# Stepwise substitutions in a minibinder against an Aciduliprofundum YlbF family regulator

The target was a YlbF family regulator from Aciduliprofundum.

Target sequence: MTKEDILNKAKELGKALKESDEYKELVEAEKALNEDEETQKLLNDYNAKAQEIQLRQMTGENVNDSMMELQDLEKKIMDSESMKKYSQAEKNFKELIESANQAIVDAMEEEEQKE

Starting binder sequence: DDDDDDDDDIIESILFRFLILIYFARQAARRARRRGDDDRAEVAETLISRLQYIADLLDRLLDDDDGEYAEEVIEAAYIAMRAAVQALYDMSNA

Structure prediction before any mutation:
Amino acid sequence: MTKEDILNKAKELGKALKESDEYKELVEAEKALNEDEETQKLLNDYNAKAQEIQLRQMTGENVNDSMMELQDLEKKIMDSESMKKYSQAEKNFKELIESANQAIVDAMEEEEQKE
Amino acid sequence: DDDDDDDDDIIESILFRFLILIYFARQAARRARRRGDDDRAEVAETLISRLQYIADLLDRLLDDDDGEYAEEVIEAAYIAMRAAVQALYDMSNA
Repeated sequence: MTKEDILNKAKELGKALKESDEYKELVEAEKALNEDEETQKLLNDYNAKAQEIQLRQMTGENVNDSMMELQDLEKKIMDSESMKKYSQAEKNFKELIESANQAIVDAMEEEEQKE
Repeated sequence: DDDDDDDDDIIESILFRFLILIYFARQAARRARRRGDDDRAEVAETLISRLQYIADLLDRLLDDDDGEYAEEVIEAAYIAMRAAVQALYDMSNA
């Protein structure tokens, strides 16, 4: 079996993962999150605040008040229903990936079994 | 009440911040692909993979009460978050 054959099997796995219920749910949850204007404002504010903090830390500035604001934004985002659905969908897909990886390991560690 | 509970709270907060960063990286990757900017899409996809790898290490720390590795993984996570914030900023302003 060539390296190319192995890579083709990996591509087949990738295609199968994209057809999974977990991937479809992740795509749908992300779409719902994209359409949630209130949560989008919080996410954009979070991202801008994170960038501000990083630039000010590079100059040695105290950023404690900005870090408290970042934490407050994080808590508000955590309360968003669309963000909660996205978080759960991401976790479910991650677990599918982990299961696929474990199956590869299990197959490599199987001793030959007489059929 | 003990160090393990405090570490779990920190790790869970970091994991949520990773979720936000991965979300933005996925948006960046999809936007880049719609525009045919494969280089930017690859940067975003690499970022996702790196964050997911470290998130897996953090998840293992939540299951494993071994504090010896926690500080090193948490430090690596903060480094990765700073790099991700910078990369996402650069992709938005390039």

All structures and outcomes described here were predicted by computation, and none was verified by measurement.

## 1. Binder Tyr23 and Arg26

Introduced into the binder, glutamate in place of Tyr23 and tyrosine in place of Arg26 gave a predicted affinity far below that of the starting design. On the binder's first helix, Tyr23 had nestled against target Leu33, Leu43 and Tyr86 and hydrogen-bonded to Asn34 and Gln40. Binder Arg26 had hydrogen-bonded to target Tyr86. The variant could not be placed reliably, so its contacts were unknown.

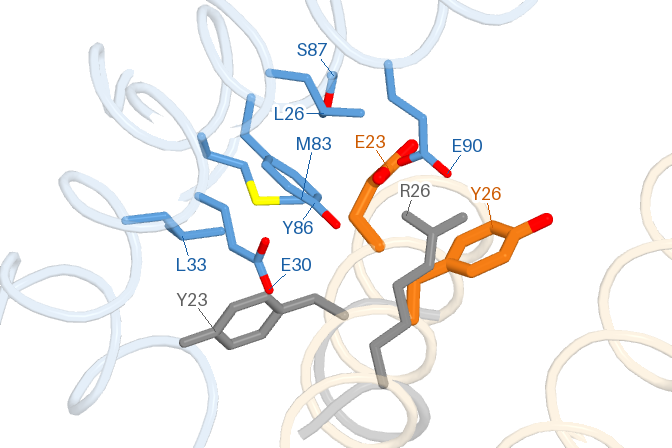
Glutamate in place of Tyr23 and tyrosine in place of Arg26 near target Leu33 and Tyr86, with old side chains gray, new ones orange and target residues blue. Dashes in these pictures mark polar contacts in a single prediction; some don't hold up in repeat predictions, and the text doesn't count them.

## 2. Binder Tyr23 and Gln86

This step examined serine in place of Tyr23 and glutamate in place of Gln86. Predicted binding was greatly diminished, and no dependable arrangement emerged. Binder Gln86 had only grazed target Gln51 and Gln54, making the loss of the tyrosine ring the likelier cause.

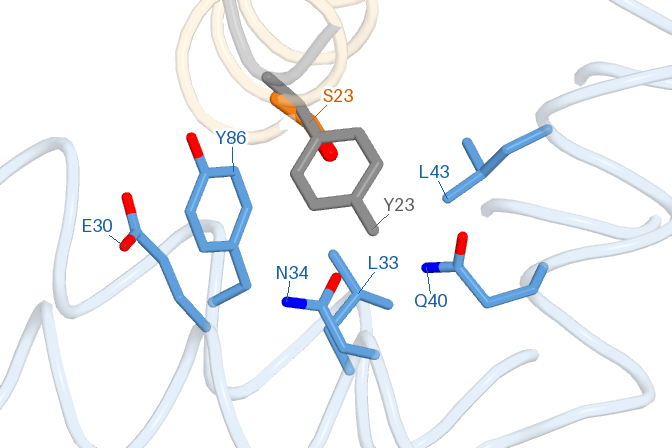
Serine in place of Tyr23, near target Leu33, Asn34 and Gln40.

## 3. Binder Tyr23 and Phe24

For arginine in place of Tyr23 and tyrosine in place of Phe24, the computed change in binding was a large decrease. Of the old tyrosine's target partners, Arg23 kept only Leu33 and Asn34. Binder Tyr24 stayed against target Asn47 and gained a hydrogen bond to Asn44. Both positions lost target Leu43, suggesting that polar contacts were poor compensation for hydrophobic packing.

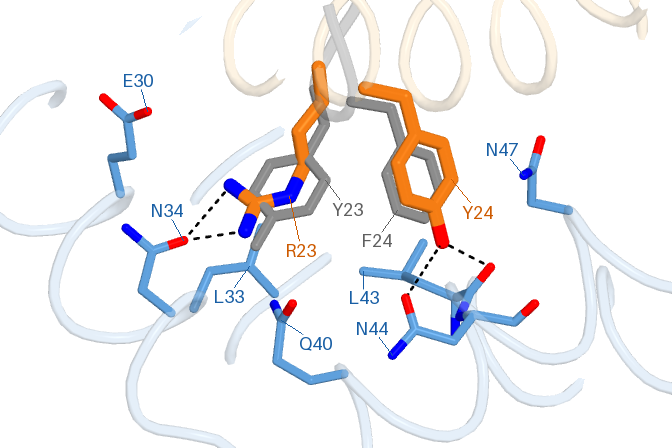
Arginine in place of Tyr23 and tyrosine in place of Phe24, near target Asn34, Leu43 and Asn44.

## 4. Binder Ile20, Tyr23 and Gln86

Tryptophan in place of Ile20, leucine in place of Tyr23 and tyrosine in place of Gln86 severely compromised the predicted affinity. Binder Ile20 had fitted among target Leu43, Tyr46 and Ile77, where tryptophan may have been too bulky. With the variant's placement uncertain, no single substitution could be blamed.

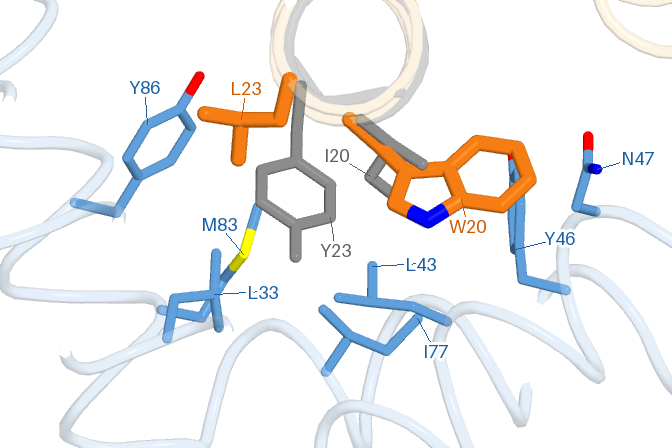
Leucine in place of Tyr23 and tryptophan in place of Ile20, overlaid on the earlier design's pose near target Leu43, Tyr46 and Ile77.

## 5. Binder Arg30 and Tyr89

Here tyrosine in place of Arg30 and glycine in place of Tyr89 were examined. Modelled binding was essentially unaffected, and the starting design remained the running best. Binder Tyr30 replaced a salt bridge to target Glu30 with a hydrogen bond and packing, while Gly89 gave up most of the contact with target Gln51. A new salt bridge from binder Arg26 to target Glu90 may have offset these losses.

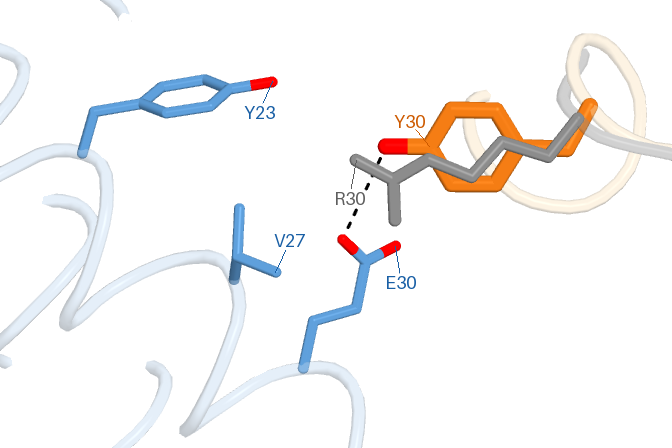
Tyrosine in place of Arg30, near target Val27 and Glu30.

## 6. Binder Tyr23, Arg82 and Val85

With leucine in place of Tyr23, threonine in place of Arg82 and leucine in place of Val85, predicted binding fell sharply. Leu23 still met target Leu33, Leu43 and Tyr86 but could not hydrogen-bond to Asn34 or Gln40, and binder Gln27 lost its bond to target Glu30. On the third helix, Thr82 preserved a backbone hydrogen bond with target Gln54, while Leu85 lost target Gln51. Hydrophobic contact alone seemed insufficient at position 23, though the other substitutions may have contributed.

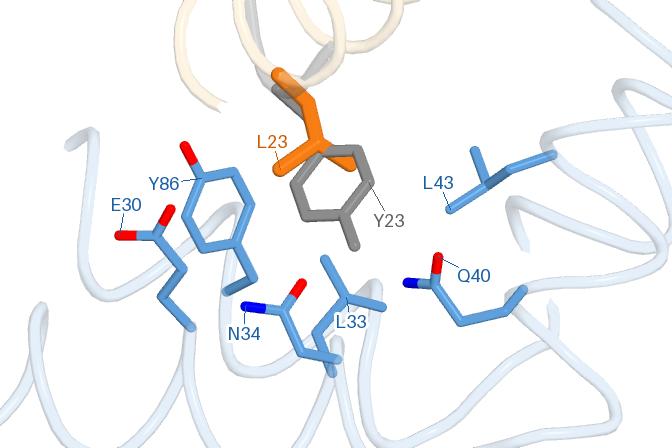
Leucine in place of Tyr23, near target Leu33, Leu43 and Tyr86.

## 7. Binder Ser13, Leu19 and Asp56

Introduced together, leucine in place of Ser13, valine in place of Leu19 and valine in place of Asp56 improved the predicted affinity, and all three entered the running best. On the second helix, Asp56 had held a negative charge near target Glu98. Valine removed that repulsion and rested against target Lys94 and Glu98, a plausible but unisolated source of the gain.

Leu13 gave up a hydrogen bond to target Glu74. The shorter Val19 kept target Met83, Tyr86 and Ser87 but released Glu90, which now touched binder Ile22 and formed a salt bridge with binder Arg26.

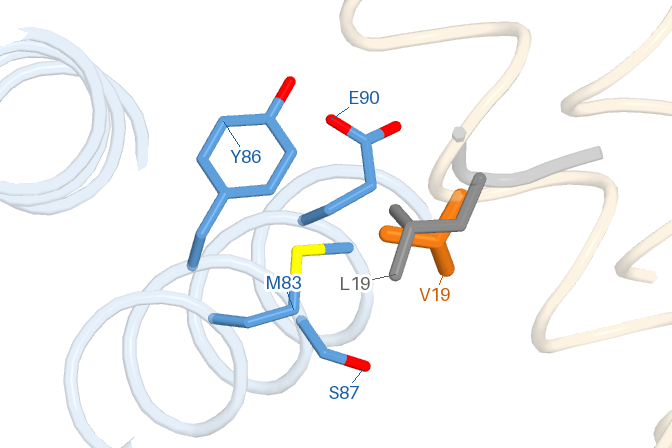
Valine in place of Leu19, near target Met83, Tyr86, Ser87 and Glu90.

## 8. Binder Phe16, Tyr23 and Ala55

This step tested aspartate in place of Phe16, proline in place of Tyr23 and leucine in place of Ala55. Binding was predicted to be far weaker, with no trustworthy placement of the binder. Phe16 had covered target Ile77, Met78 and Met83, a greasy patch ill suited to a charge. Proline probably also strained the first helix.

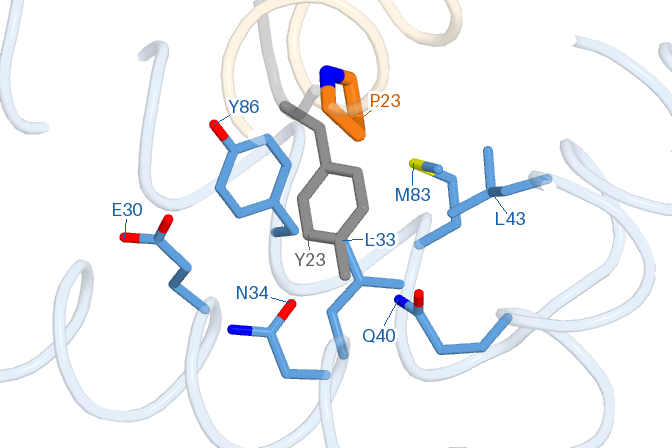
Proline in place of Tyr23, near target Leu33, Leu43 and Tyr86.

## 9. Binder Arg17, Phe24 and Ala55

For histidine in place of Arg17 and proline in place of both Phe24 and Ala55, the computed result was a large decrease in binding. His17 traded a salt bridge with target Glu74 for hydrogen bonds to Tyr46 and Glu74. Pro24 lost target Leu43 and scarcely reached Asn47, although Pro55 still met target Lys94. Because proline cannot donate a backbone hydrogen bond, both helices may have been destabilized.

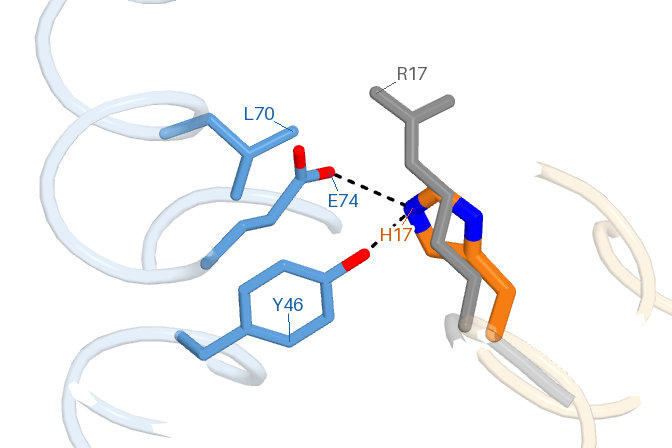
Histidine in place of Arg17, near target Tyr46, Leu70 and Glu74.

## 10. Binder Arg30 and Gln52

Phenylalanine in place of Arg30 and lysine in place of Gln52 lowered the expected affinity. Phe30 forfeited the salt bridge to target Glu30 and found no lasting partner. Lys52 lost glutamine's hydrogen bond to target Glu90 and, despite its complementary charge, only brushed that residue. Binder Arg26 switched from target Glu90 to Glu30, and binder Asp59 lost its salt bridge to target Lys91. The thinner polar network probably explained the decline.

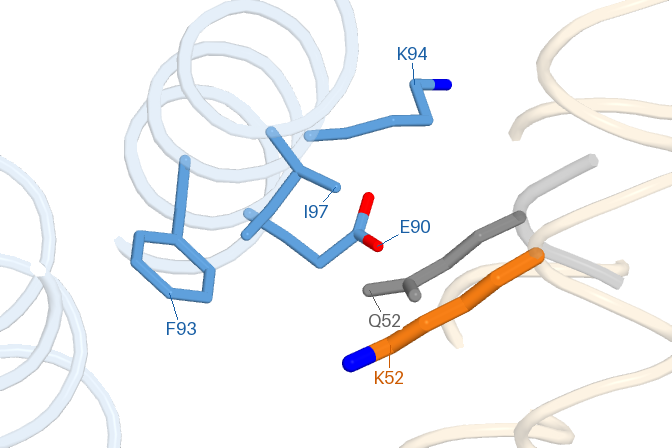
Lysine in place of Gln52, near target Glu90 and Lys94.

## 11. Binder Gln27 and Ala55

Here tyrosine in place of Gln27 and leucine in place of Ala55 were examined. Modelled binding was greatly diminished. The Gln27 amide had hydrogen-bonded to target Glu30 and Asn34, whereas tyrosine merely skimmed Glu30. Leu55 lost alanine's contact with target Lys94. Both larger side chains thus made less contact, and either could have been responsible.

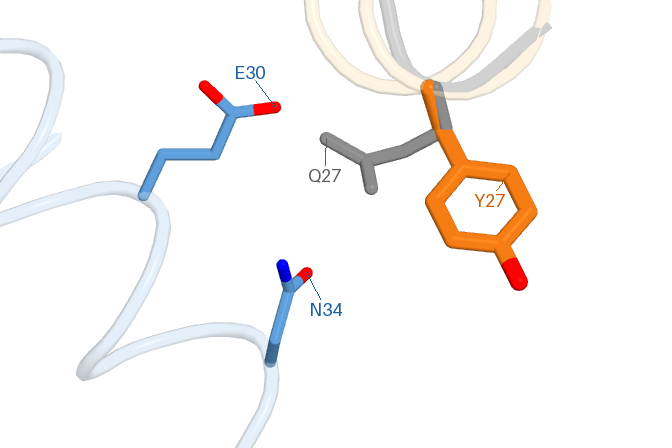
Tyrosine in place of Gln27, near target Glu30 and Asn34.

## 12. Binder Ala25 and Gln52

With leucine in place of Ala25 and arginine in place of Gln52, predicted binding increased, and both were carried into the running best. Arg52 formed a salt bridge with target Glu90 and lay against Phe93, Lys94 and Ile97. Its longer reach and broad, flat charged group may have allowed what lysine had not achieved. Binder Arg26 meanwhile moved its salt bridge from target Glu90 to Glu30. Leu25 had no persistent target contact, so arginine was the likelier contributor, though it was not tested alone.

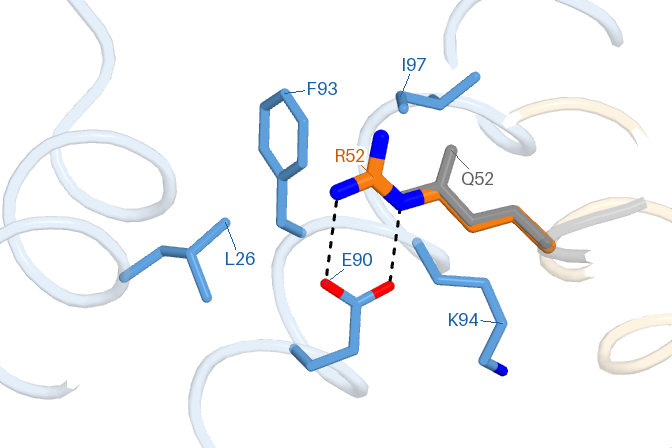
Arginine in place of Gln52, near target Glu90, Phe93, Lys94 and Ile97.

## 13. Binder Glu72 and Met91

Introduced into the third helix, alanine in place of Glu72 and isoleucine in place of Met91 roughly conserved the predicted affinity. Consistent with this, neither position steadily engaged the target before or after. Neither substitution was kept.

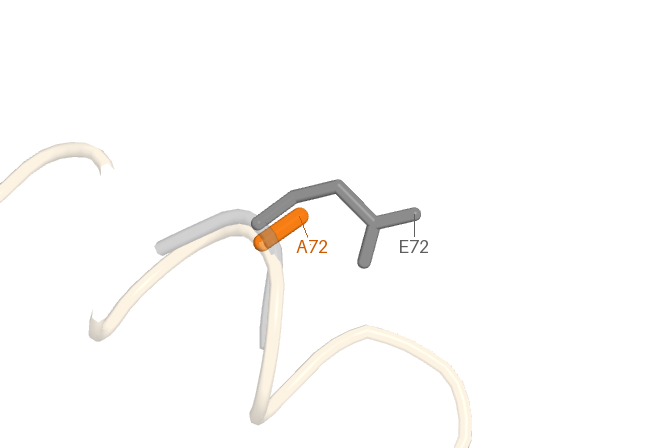
Alanine in place of Glu72, with no target residue near enough to draw.

## 14. Binder Leu13, Ile22 and Tyr23

This step examined tyrosine in place of Leu13, histidine in place of Ile22 and methionine in place of Tyr23. Predicted binding was much weaker, even though Tyr13 settled against target Glu74 and His22 hydrogen-bonded to target Glu90. Like leucine earlier, Met23 retained the hydrophobic contacts without the hydrogen bonds to target Asn34 and Gln40. Binder Arg17 also lost its salt bridge to target Glu74, which may have added to the cost.

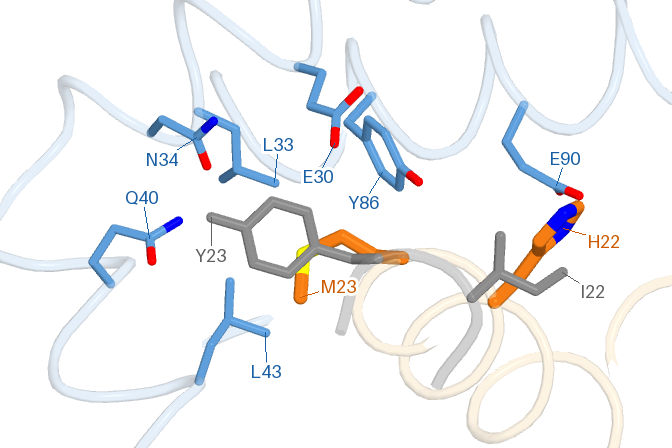
Methionine in place of Tyr23 and histidine in place of Ile22, near target Asn34, Gln40 and Glu90.

## 15. Binder Asp37, Ala55 and Tyr89

For asparagine in place of Asp37, glycine in place of Ala55 and arginine in place of Tyr89, the computed change in binding was negligible, and the running best stood. Position 37 lay in a loop with no stable target contact, and Gly55 loosened the contact with target Lys94. Arg89 kept target Gln51 and exchanged packing against Leu55 for a hydrogen bond to Gln54, so gains and losses apparently balanced.

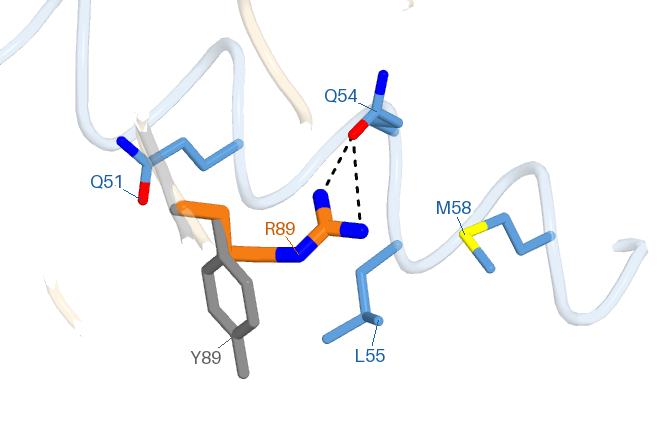
Arginine in place of Tyr89, near target Gln51, Gln54 and Leu55.

## 16. Binder Phe24, Ala55 and Tyr89

Tyrosine in place of Phe24, leucine in place of Ala55 and aspartate in place of Tyr89 compromised the predicted affinity. Tyr24 again lost target Leu43, and Asp89 let go of target Gln51 and Leu55. Binder Leu55 stayed against target Lys94, but binder Arg17 lost its salt bridge to target Glu74. Any of these losses could have mattered.

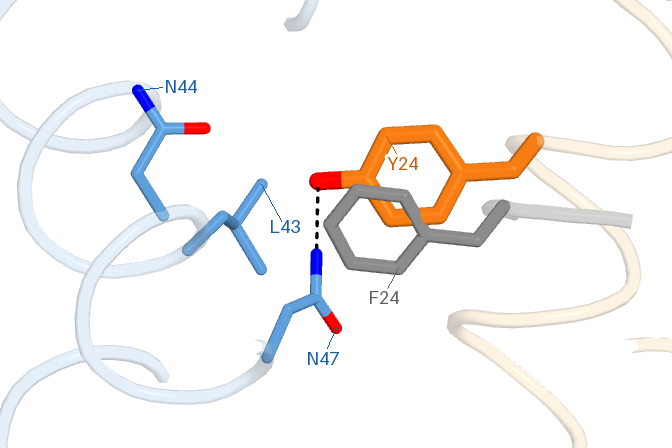
Tyrosine in place of Phe24, near target Leu43, Asn44 and Asn47.

## The resulting design

The overall best came from step 12. It carried leucine in place of Ser13 and Ala25, valine in place of Leu19 and Asp56, and arginine in place of Gln52, and its interface was predicted with confidence.

Final binder sequence: DDDDDDDDDIIELILFRFVILIYFLRQAARRARRRGDDDRAEVAETLISRLRYIAVLLDRLLDDDDGEYAEEVIEAAYIAMRAAVQALYDMSNA

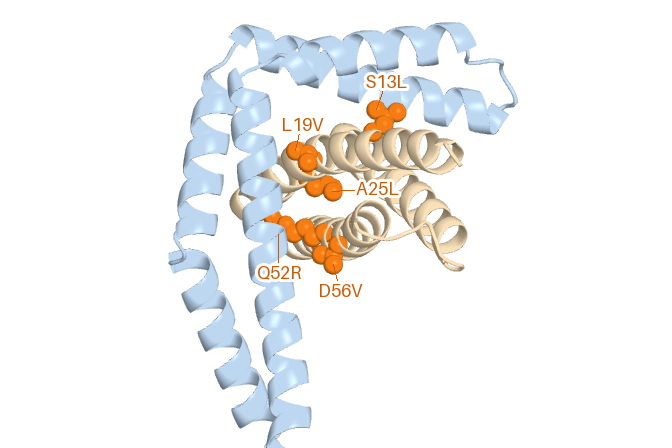
The final complex, with the target pale blue, the binder pale orange and side chains that differ from the start as orange spheres.

## What the predictions favored

The predictions favored a hydrophobic face on the binder's first helix: Phe16 against target Ile77, Met78 and Met83, Val19 against target Met83 and Tyr86, and Ile20 and Phe24 against target Leu43. Position 23 appeared to need tyrosine, which combined ring packing with hydrogen bonds to target Asn34 and Gln40. Every variant lacking it fared far worse, although each carried other substitutions too. Around this core, binder Arg17 paired with target Glu74, while binder Arg26, Gln27 and Arg30 engaged target Glu30.

On the second helix, the favored design had arginine at 52 reaching target Glu90 and Phe93, and an uncharged valine at 56 beside target Glu98. Binder Asp59 formed salt bridges with target Lys91 and Lys94, as binder Arg60 did with target Glu98. The third helix laid Arg82, Val85 and Tyr89 along the target surface around Gln51 and Gln54, with some latitude at position 89.

The predictions argued against prolines within helices, charges on the hydrophobic face, an acid beside target Glu98, and bulky replacements that gave up hydrogen bonds or salt bridges without making new contacts.